Biochemist: The surface this nanobody covers spans helices, strands and loops of its target, an EthD family reductase.

The target sequence is: MIQVSVMYANTPGARFDFDYYNGPHVDLVRRTLEPAGLVELRNLKGIGGGEPGSEPPYLVIGLLTFNTMEDIPNYTDLQPIIQVNEVMP

The starting nanobody is: QVQLVESGGGLVQPRGSLRLSCAASGFTGSPLAVSWYRQAPGKEREMVSTIIIPLGFINYSDSVKGRFTISRDNAKNTVYLHMNSLKPEDTAVYYCNAEYPDENPWGQGTQVTVSS

Numbering runs sequentially along each chain, with no antibody scheme. How do the two meet?

Structural biologist: CDR1 sits against aromatic target residues, CDR2 covers a mostly hydrophobic patch, and CDR3 adds polar contacts. All the structures and binding outcomes we discuss are computed, not measured.

Biochemist: Do L to N at position 55 and F to I at position 57 make a better or a worse binder?

Structural biologist: A worse one, by prediction. In CDR2, L55 touches target V4 and I82, while F57 lies against target L33, A36, F66 and P73. The variant cannot be placed reliably, but a polar amide and a smaller side chain plausibly cover this greasy surface less well.

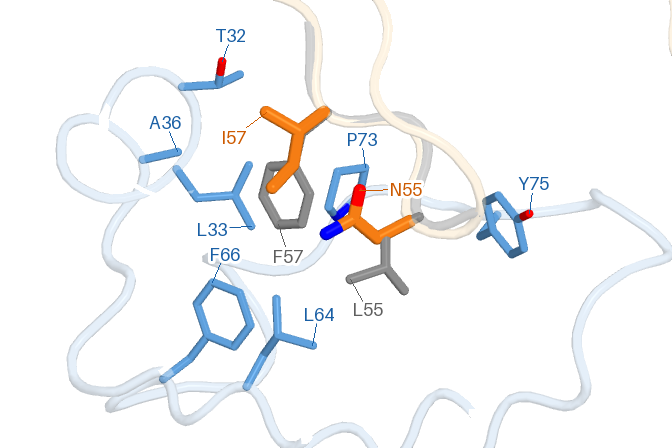
L to N at position 55 and F to I at position 57, overlaid on the earlier pose near target L33, F66 and P73, with old side chains gray, new ones orange and target residues blue. The close-ups each come from a single predicted structure, whose polar contacts are dashed; the discussion ignores those that don't recur across predictions.

Biochemist: Is binding preserved with P to V at position 54 and N to Q at position 59?

Structural biologist: No, predicted binding is reduced. CDR2's P54 contacts target V6, P80 and I82, and its N59 meets target T32. Proline may help shape the loop, but the new pose is uncertain and neither change is isolated.

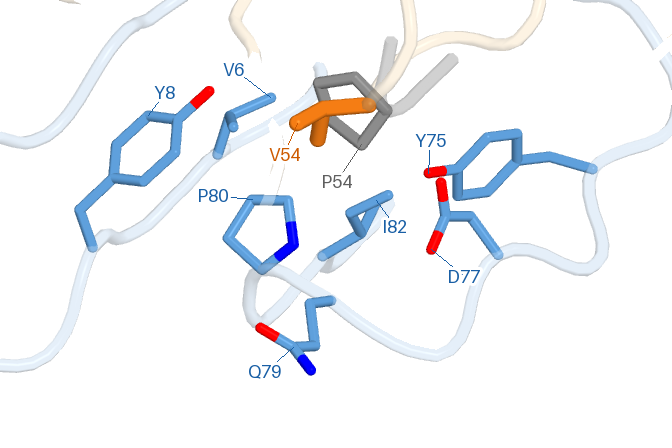
P to V at position 54, overlaid on the earlier pose near target V6, P80 and I82.

Biochemist: Is F to V at position 57 beneficial on its own?

Structural biologist: No, it is predicted to be detrimental. No dependable pose emerges, though valine is probably too short to span target L33, F66 and P73 as the ring does.

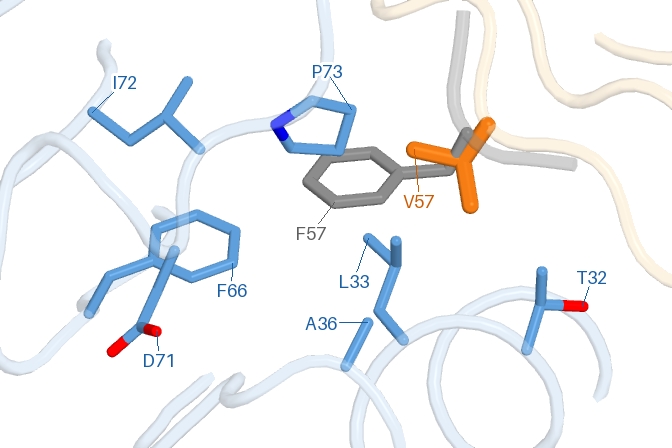
F to V at position 57, beside target L33, A36, F66 and P73.

Biochemist: How does the variant with L to W at position 32 and I to V at position 53 compare?

Structural biologist: It is predicted to bind far more tightly, and becomes the best design so far. In CDR1, tryptophan keeps leucine's contacts with target Y8, Y21 and H25 and reaches F16, so its broad ring seems to suit this aromatic cluster. CDR2 position 53 only grazes the target either way. Binder E99 also gains packing against target H25, while binder P54 loses target V6 and I82.

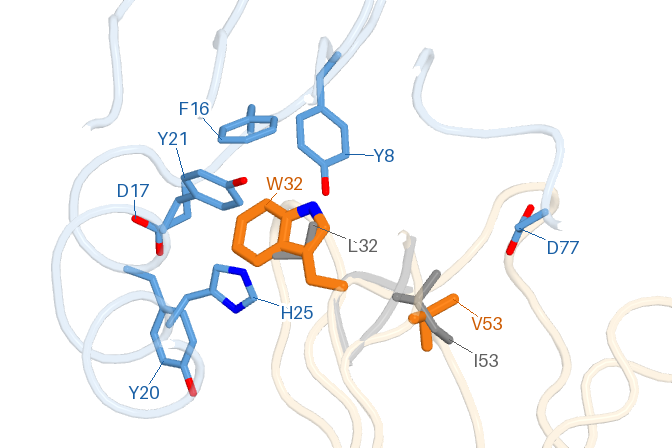
L to W at position 32 and I to V at position 53, with target Y8, F16, Y21, H25 and D77.

Biochemist: Would L to V at position 55 with E to S at position 99 help or hurt?

Structural biologist: Hurt badly, the prediction says. CDR3's E99 hydrogen-bonds to target Y20 and H25, and binder L55 reaches target V4 and I82. Both shorter replacements may fall short of these partners, though there is no trustworthy pose to check.

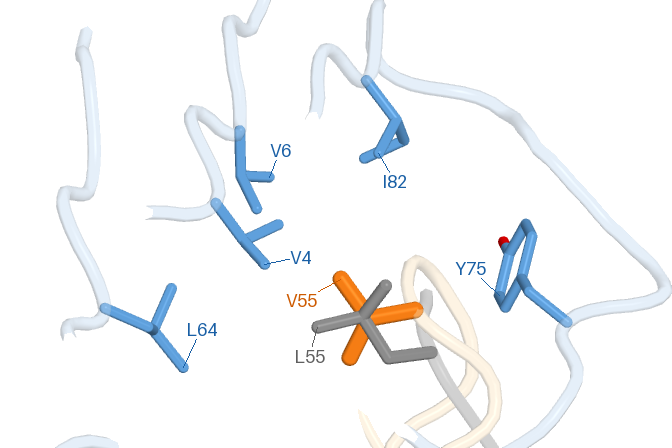
L to V at position 55, near target V4, V6 and I82.

Biochemist: What do I to K at position 58 and N to V at position 104 do to the interaction?

Structural biologist: They tighten the modelled interaction, and both carry forward. CDR3's V104 gives up asparagine's hydrogen bond to target Y20 but still rests against it, and a nonpolar neighbor may suit that ring. CDR2 position 58 just brushes target T32 before and after, and binder P54 regains target V6. Neither change can take sole credit.

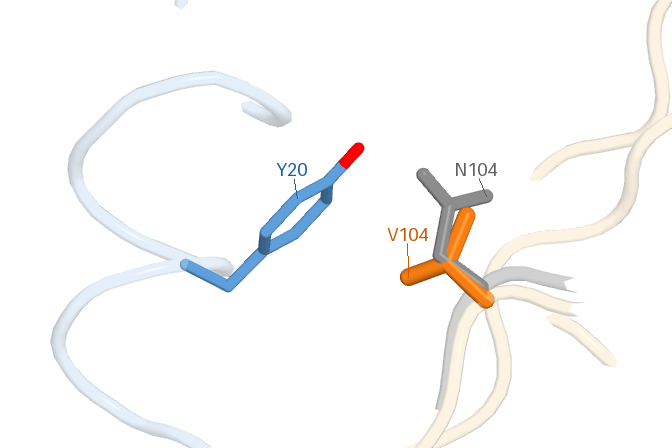
N to V at position 104, beside target Y20.

Biochemist: Does I to E at position 52 give a better or a worse binder?

Structural biologist: A better predicted binder, and now the best design so far. In CDR2, isoleucine contacts target L28, V29, T32 and L33, whereas glutamate keeps only L33. Binder A33 gains target L28 and binder F57 gains target D71, while binder P54 loses target V6. These contacts don't readily explain why a charge helps beside a hydrophobic helix face.

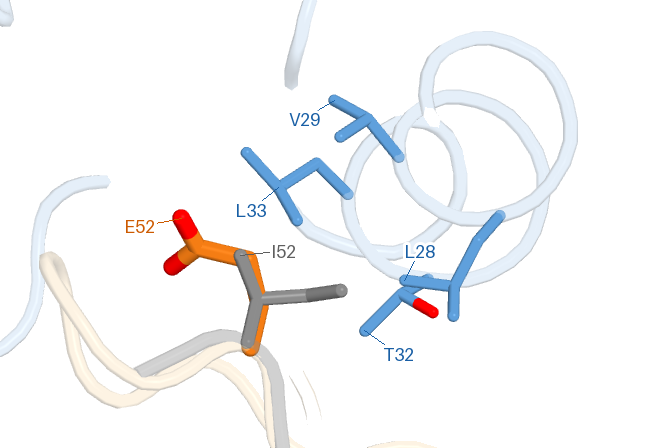
I to E at position 52, near target L28, V29, T32 and L33.

Biochemist: Is binding preserved with T to S at position 50 and E to R at position 99?

Structural biologist: No, computed binding falls sharply. CDR2's T50 leans on target L28, and binder E99 bonds to target Y20 and H25. Arginine reverses the charge and cannot accept hydrogen bonds as glutamate does. That is a plausible cause, but the variant's placement is unresolved.

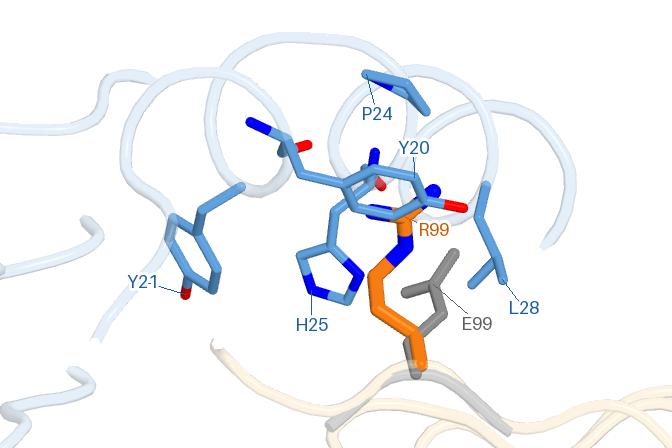
E to R at position 99, overlaid on the earlier pose near target Y20 and H25.

Biochemist: Can T to S at position 50 with P to L at position 54 be regarded as beneficial?

Structural biologist: No, the pair is predicted to be strongly detrimental. Serine keeps target L28, and leucine adds target V6, I82 and a backbone hydrogen bond with T76. However, binder W32, E52 and L55 lose target Y20, L33 and V4, respectively. The local gains may come at the cost of how the other residues sit.

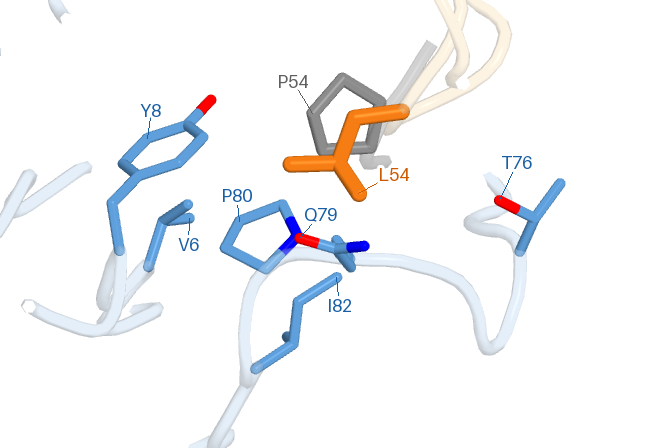
P to L at position 54, with target V6, T76, P80 and I82.

Biochemist: How does A to D at position 33 compare with the best design so far?

Structural biologist: It is expected to bind far more weakly. This CDR1 residue trades packing against target L28 for a hydrogen bond to target Y20. Binder E52 switches from target L33 to H25, binder W32 loses H25 and gains target D17, and binder L55 loses target V4. A carboxylate probably fits poorly here, despite the new hydrogen bonds.

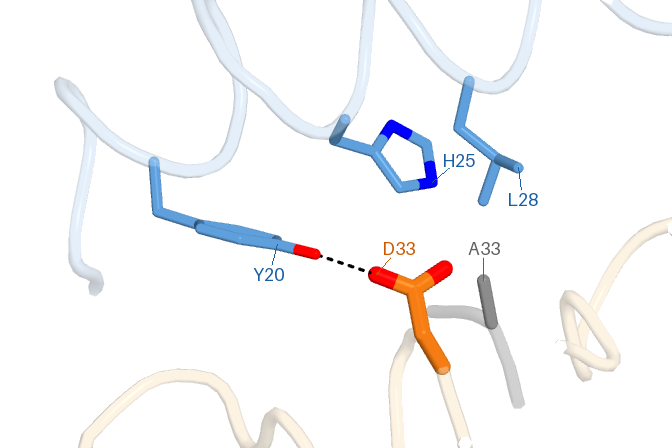
A to D at position 33, near target Y20, H25 and L28.

Biochemist: Would P to G at position 101 and D to Q at position 102 help or hurt?

Structural biologist: Hurt, according to the prediction. In CDR3, glycine keeps the backbone hydrogen bond with target D17 but loses proline's contact with target F16. Glutamine still touches target R15, without the salt bridge. Target Y20 also loses its contact with binder W32 and its hydrogen bond to binder E99, perhaps reflecting a floppier loop.

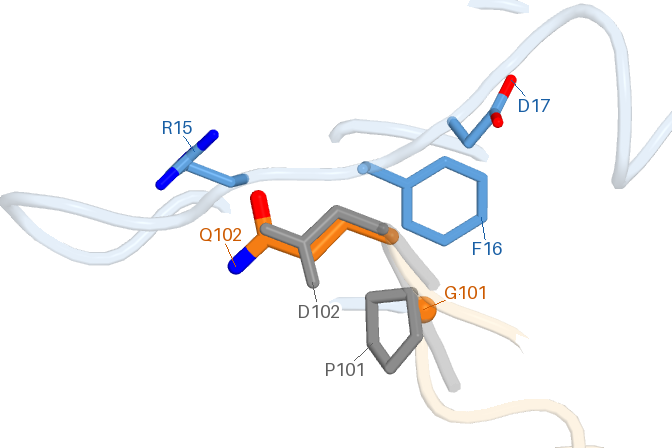
P to G at position 101 and D to Q at position 102, with target R15, F16 and D17.

Biochemist: What do L to F at position 55 and V to L at position 104 do?

Structural biologist: They greatly loosen the modelled interaction. Both keep their target partners, V4, V6 and I82 for position 55 and Y20 for position 104. Yet binder F57 loses target F66 and D71, and binder E52 loses target L33, suggesting that extra bulk displaces CDR2.

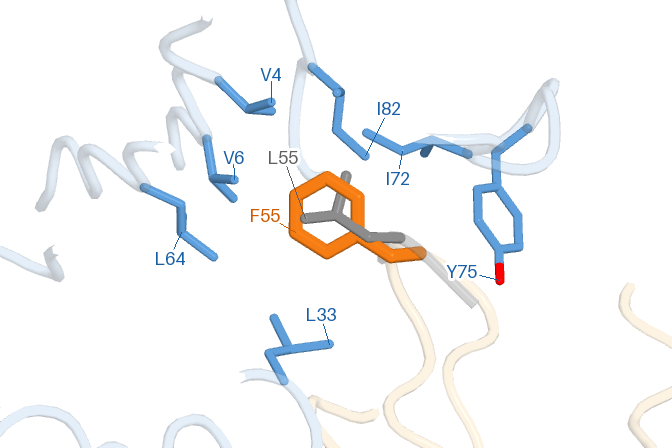
L to F at position 55, among target V4, V6, L33 and I82.

Biochemist: Does D to Y at position 102 make a better or a worse binder?

Structural biologist: Neither; predicted binding stays comparable, and the aspartate remains. Tyrosine lies against target R15 without the salt bridge, so that charge pair appears dispensable, at least when a ring replaces it.

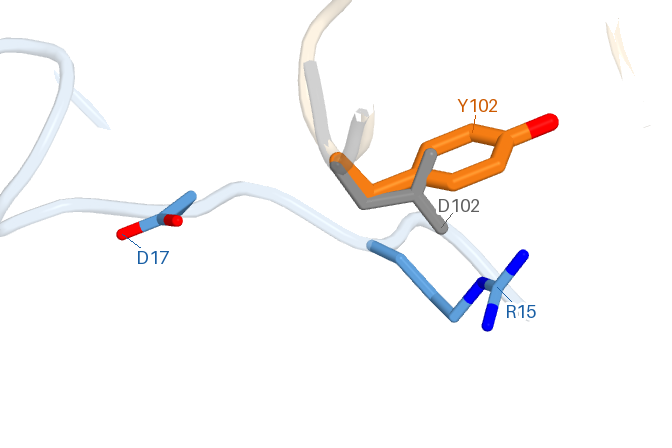
D to Y at position 102, beside target R15 and D17.

Biochemist: Is binding preserved with P to W at position 54 and P to K at position 101?

Structural biologist: No, it is predicted to drop steeply. The prolines touch target P80 and F16, respectively, and the variant has no reliable pose. Replacing two compact, rigid residues with large ones could disturb both loops.

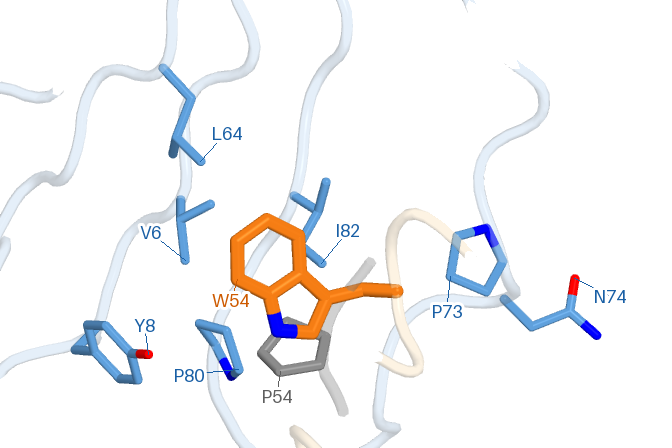
P to W at position 54, near target V6, Y8, P80 and I82.

Biochemist: Are F to R at position 57 and V to I at position 104 beneficial?

Structural biologist: No, they are highly detrimental in the model. Arginine would put a charge where the ring meets target L33, F66 and P73, while isoleucine adds bulk beside target Y20. I suspect the arginine, since valine alone at 57 also hurts, but the new contacts are uncertain.

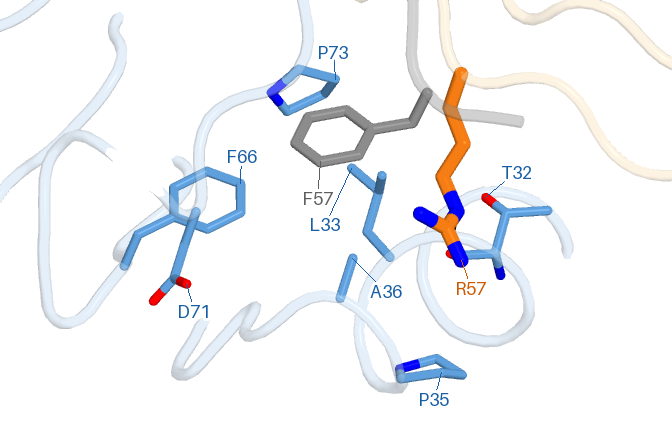
F to R at position 57, with target L33, F66, D71 and P73.

Biochemist: How does the variant with L to I at position 55 and D to L at position 102 bind?

Structural biologist: Far more weakly than the best design so far, by prediction. Isoleucine keeps target V6 but trades V4 and I82 for L64 and P73. Binder L102 loses the salt bridge to target R15 and touches target F16, which binder P101 lets go. Since tyrosine manages without that bridge, altered packing seems the likelier cause.

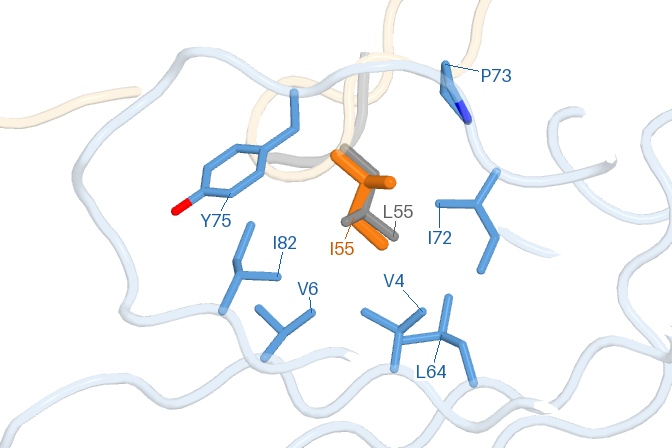
L to I at position 55, among target V4, V6, L64, P73 and I82.

Biochemist: Would W to L at position 32 help or hurt?

Structural biologist: It is predicted to hurt. Leucine retains target Y8, Y21 and H25 but loses F16 and Y20, and binder E99 loses its packing against H25. This trial isolates position 32, supporting the idea that tryptophan fills the aromatic cluster better.

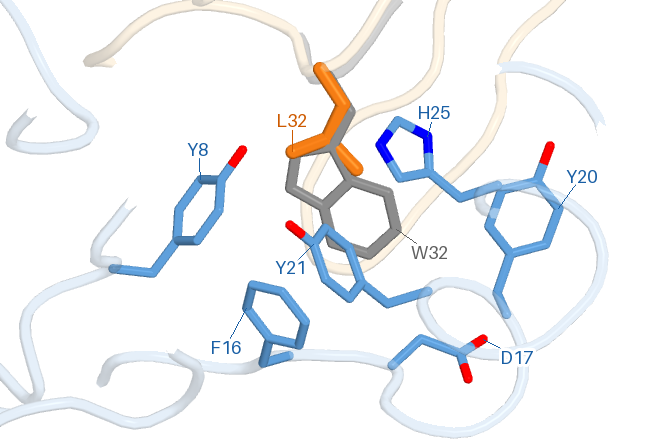
W to L at position 32, with target Y8, F16, Y20, Y21 and H25.

Biochemist: What do W to F at position 32 and D to G at position 102 do?

Structural biologist: They loosen the computed interaction. Phenylalanine keeps tryptophan's target partners except Y20, while glycine loses the salt bridge and scarcely reaches target R15. Either loss could contribute.

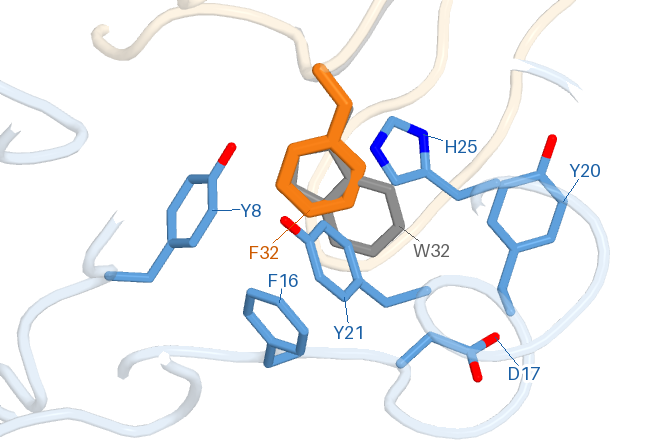
W to F at position 32, near target Y8, F16, Y20, Y21 and H25.

Biochemist: Which design is best overall?

Structural biologist: The one combining L to W at position 32, I to E at position 52, I to V at position 53, I to K at position 58 and N to V at position 104. It is predicted to bind far better than the start, with a confidently modelled interface.

Its sequence is: QVQLVESGGGLVQPRGSLRLSCAASGFTGSPWAVSWYRQAPGKEREMVSTIEVPLGFKNYSDSVKGRFTISRDNAKNTVYLHMNSLKPEDTAVYYCNAEYPDEVPWGQGTQVTVSS

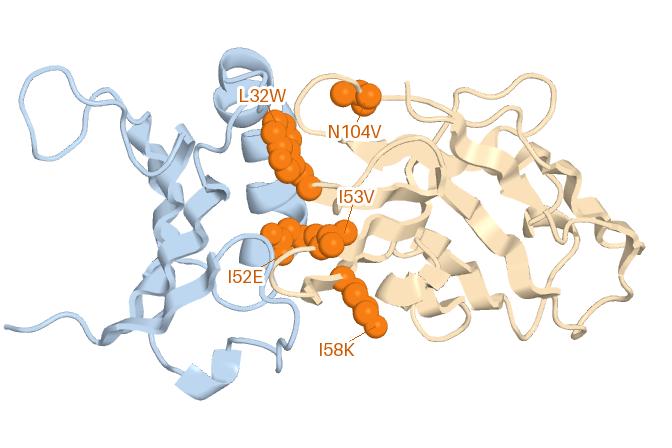
The whole final complex, with the target pale blue, the binder pale orange and side chains that differ from the start as orange spheres.

Biochemist: So what does this target want from a binder?

Structural biologist: The predictions favor tryptophan at binder position 32 for the target's aromatic cluster, phenylalanine at 57 against target L33, F66 and P73, and small, uncharged alanine at 33 beside target L28. They also prefer glutamate to isoleucine at 52, for unclear reasons. Single changes support each of these.

With less certainty, because the changes come in pairs, they favor leucine at 55 against the target's strands, glutamate at 99 bonding to target Y20 and H25, prolines at 54 and 101, and valine at 104. Position 102 accepts aspartate or tyrosine against target R15.

They argue against aspartate at 33, shrinking the rings at 32 or 57, reshaping 55, and gaining contacts at one position at the expense of packing elsewhere.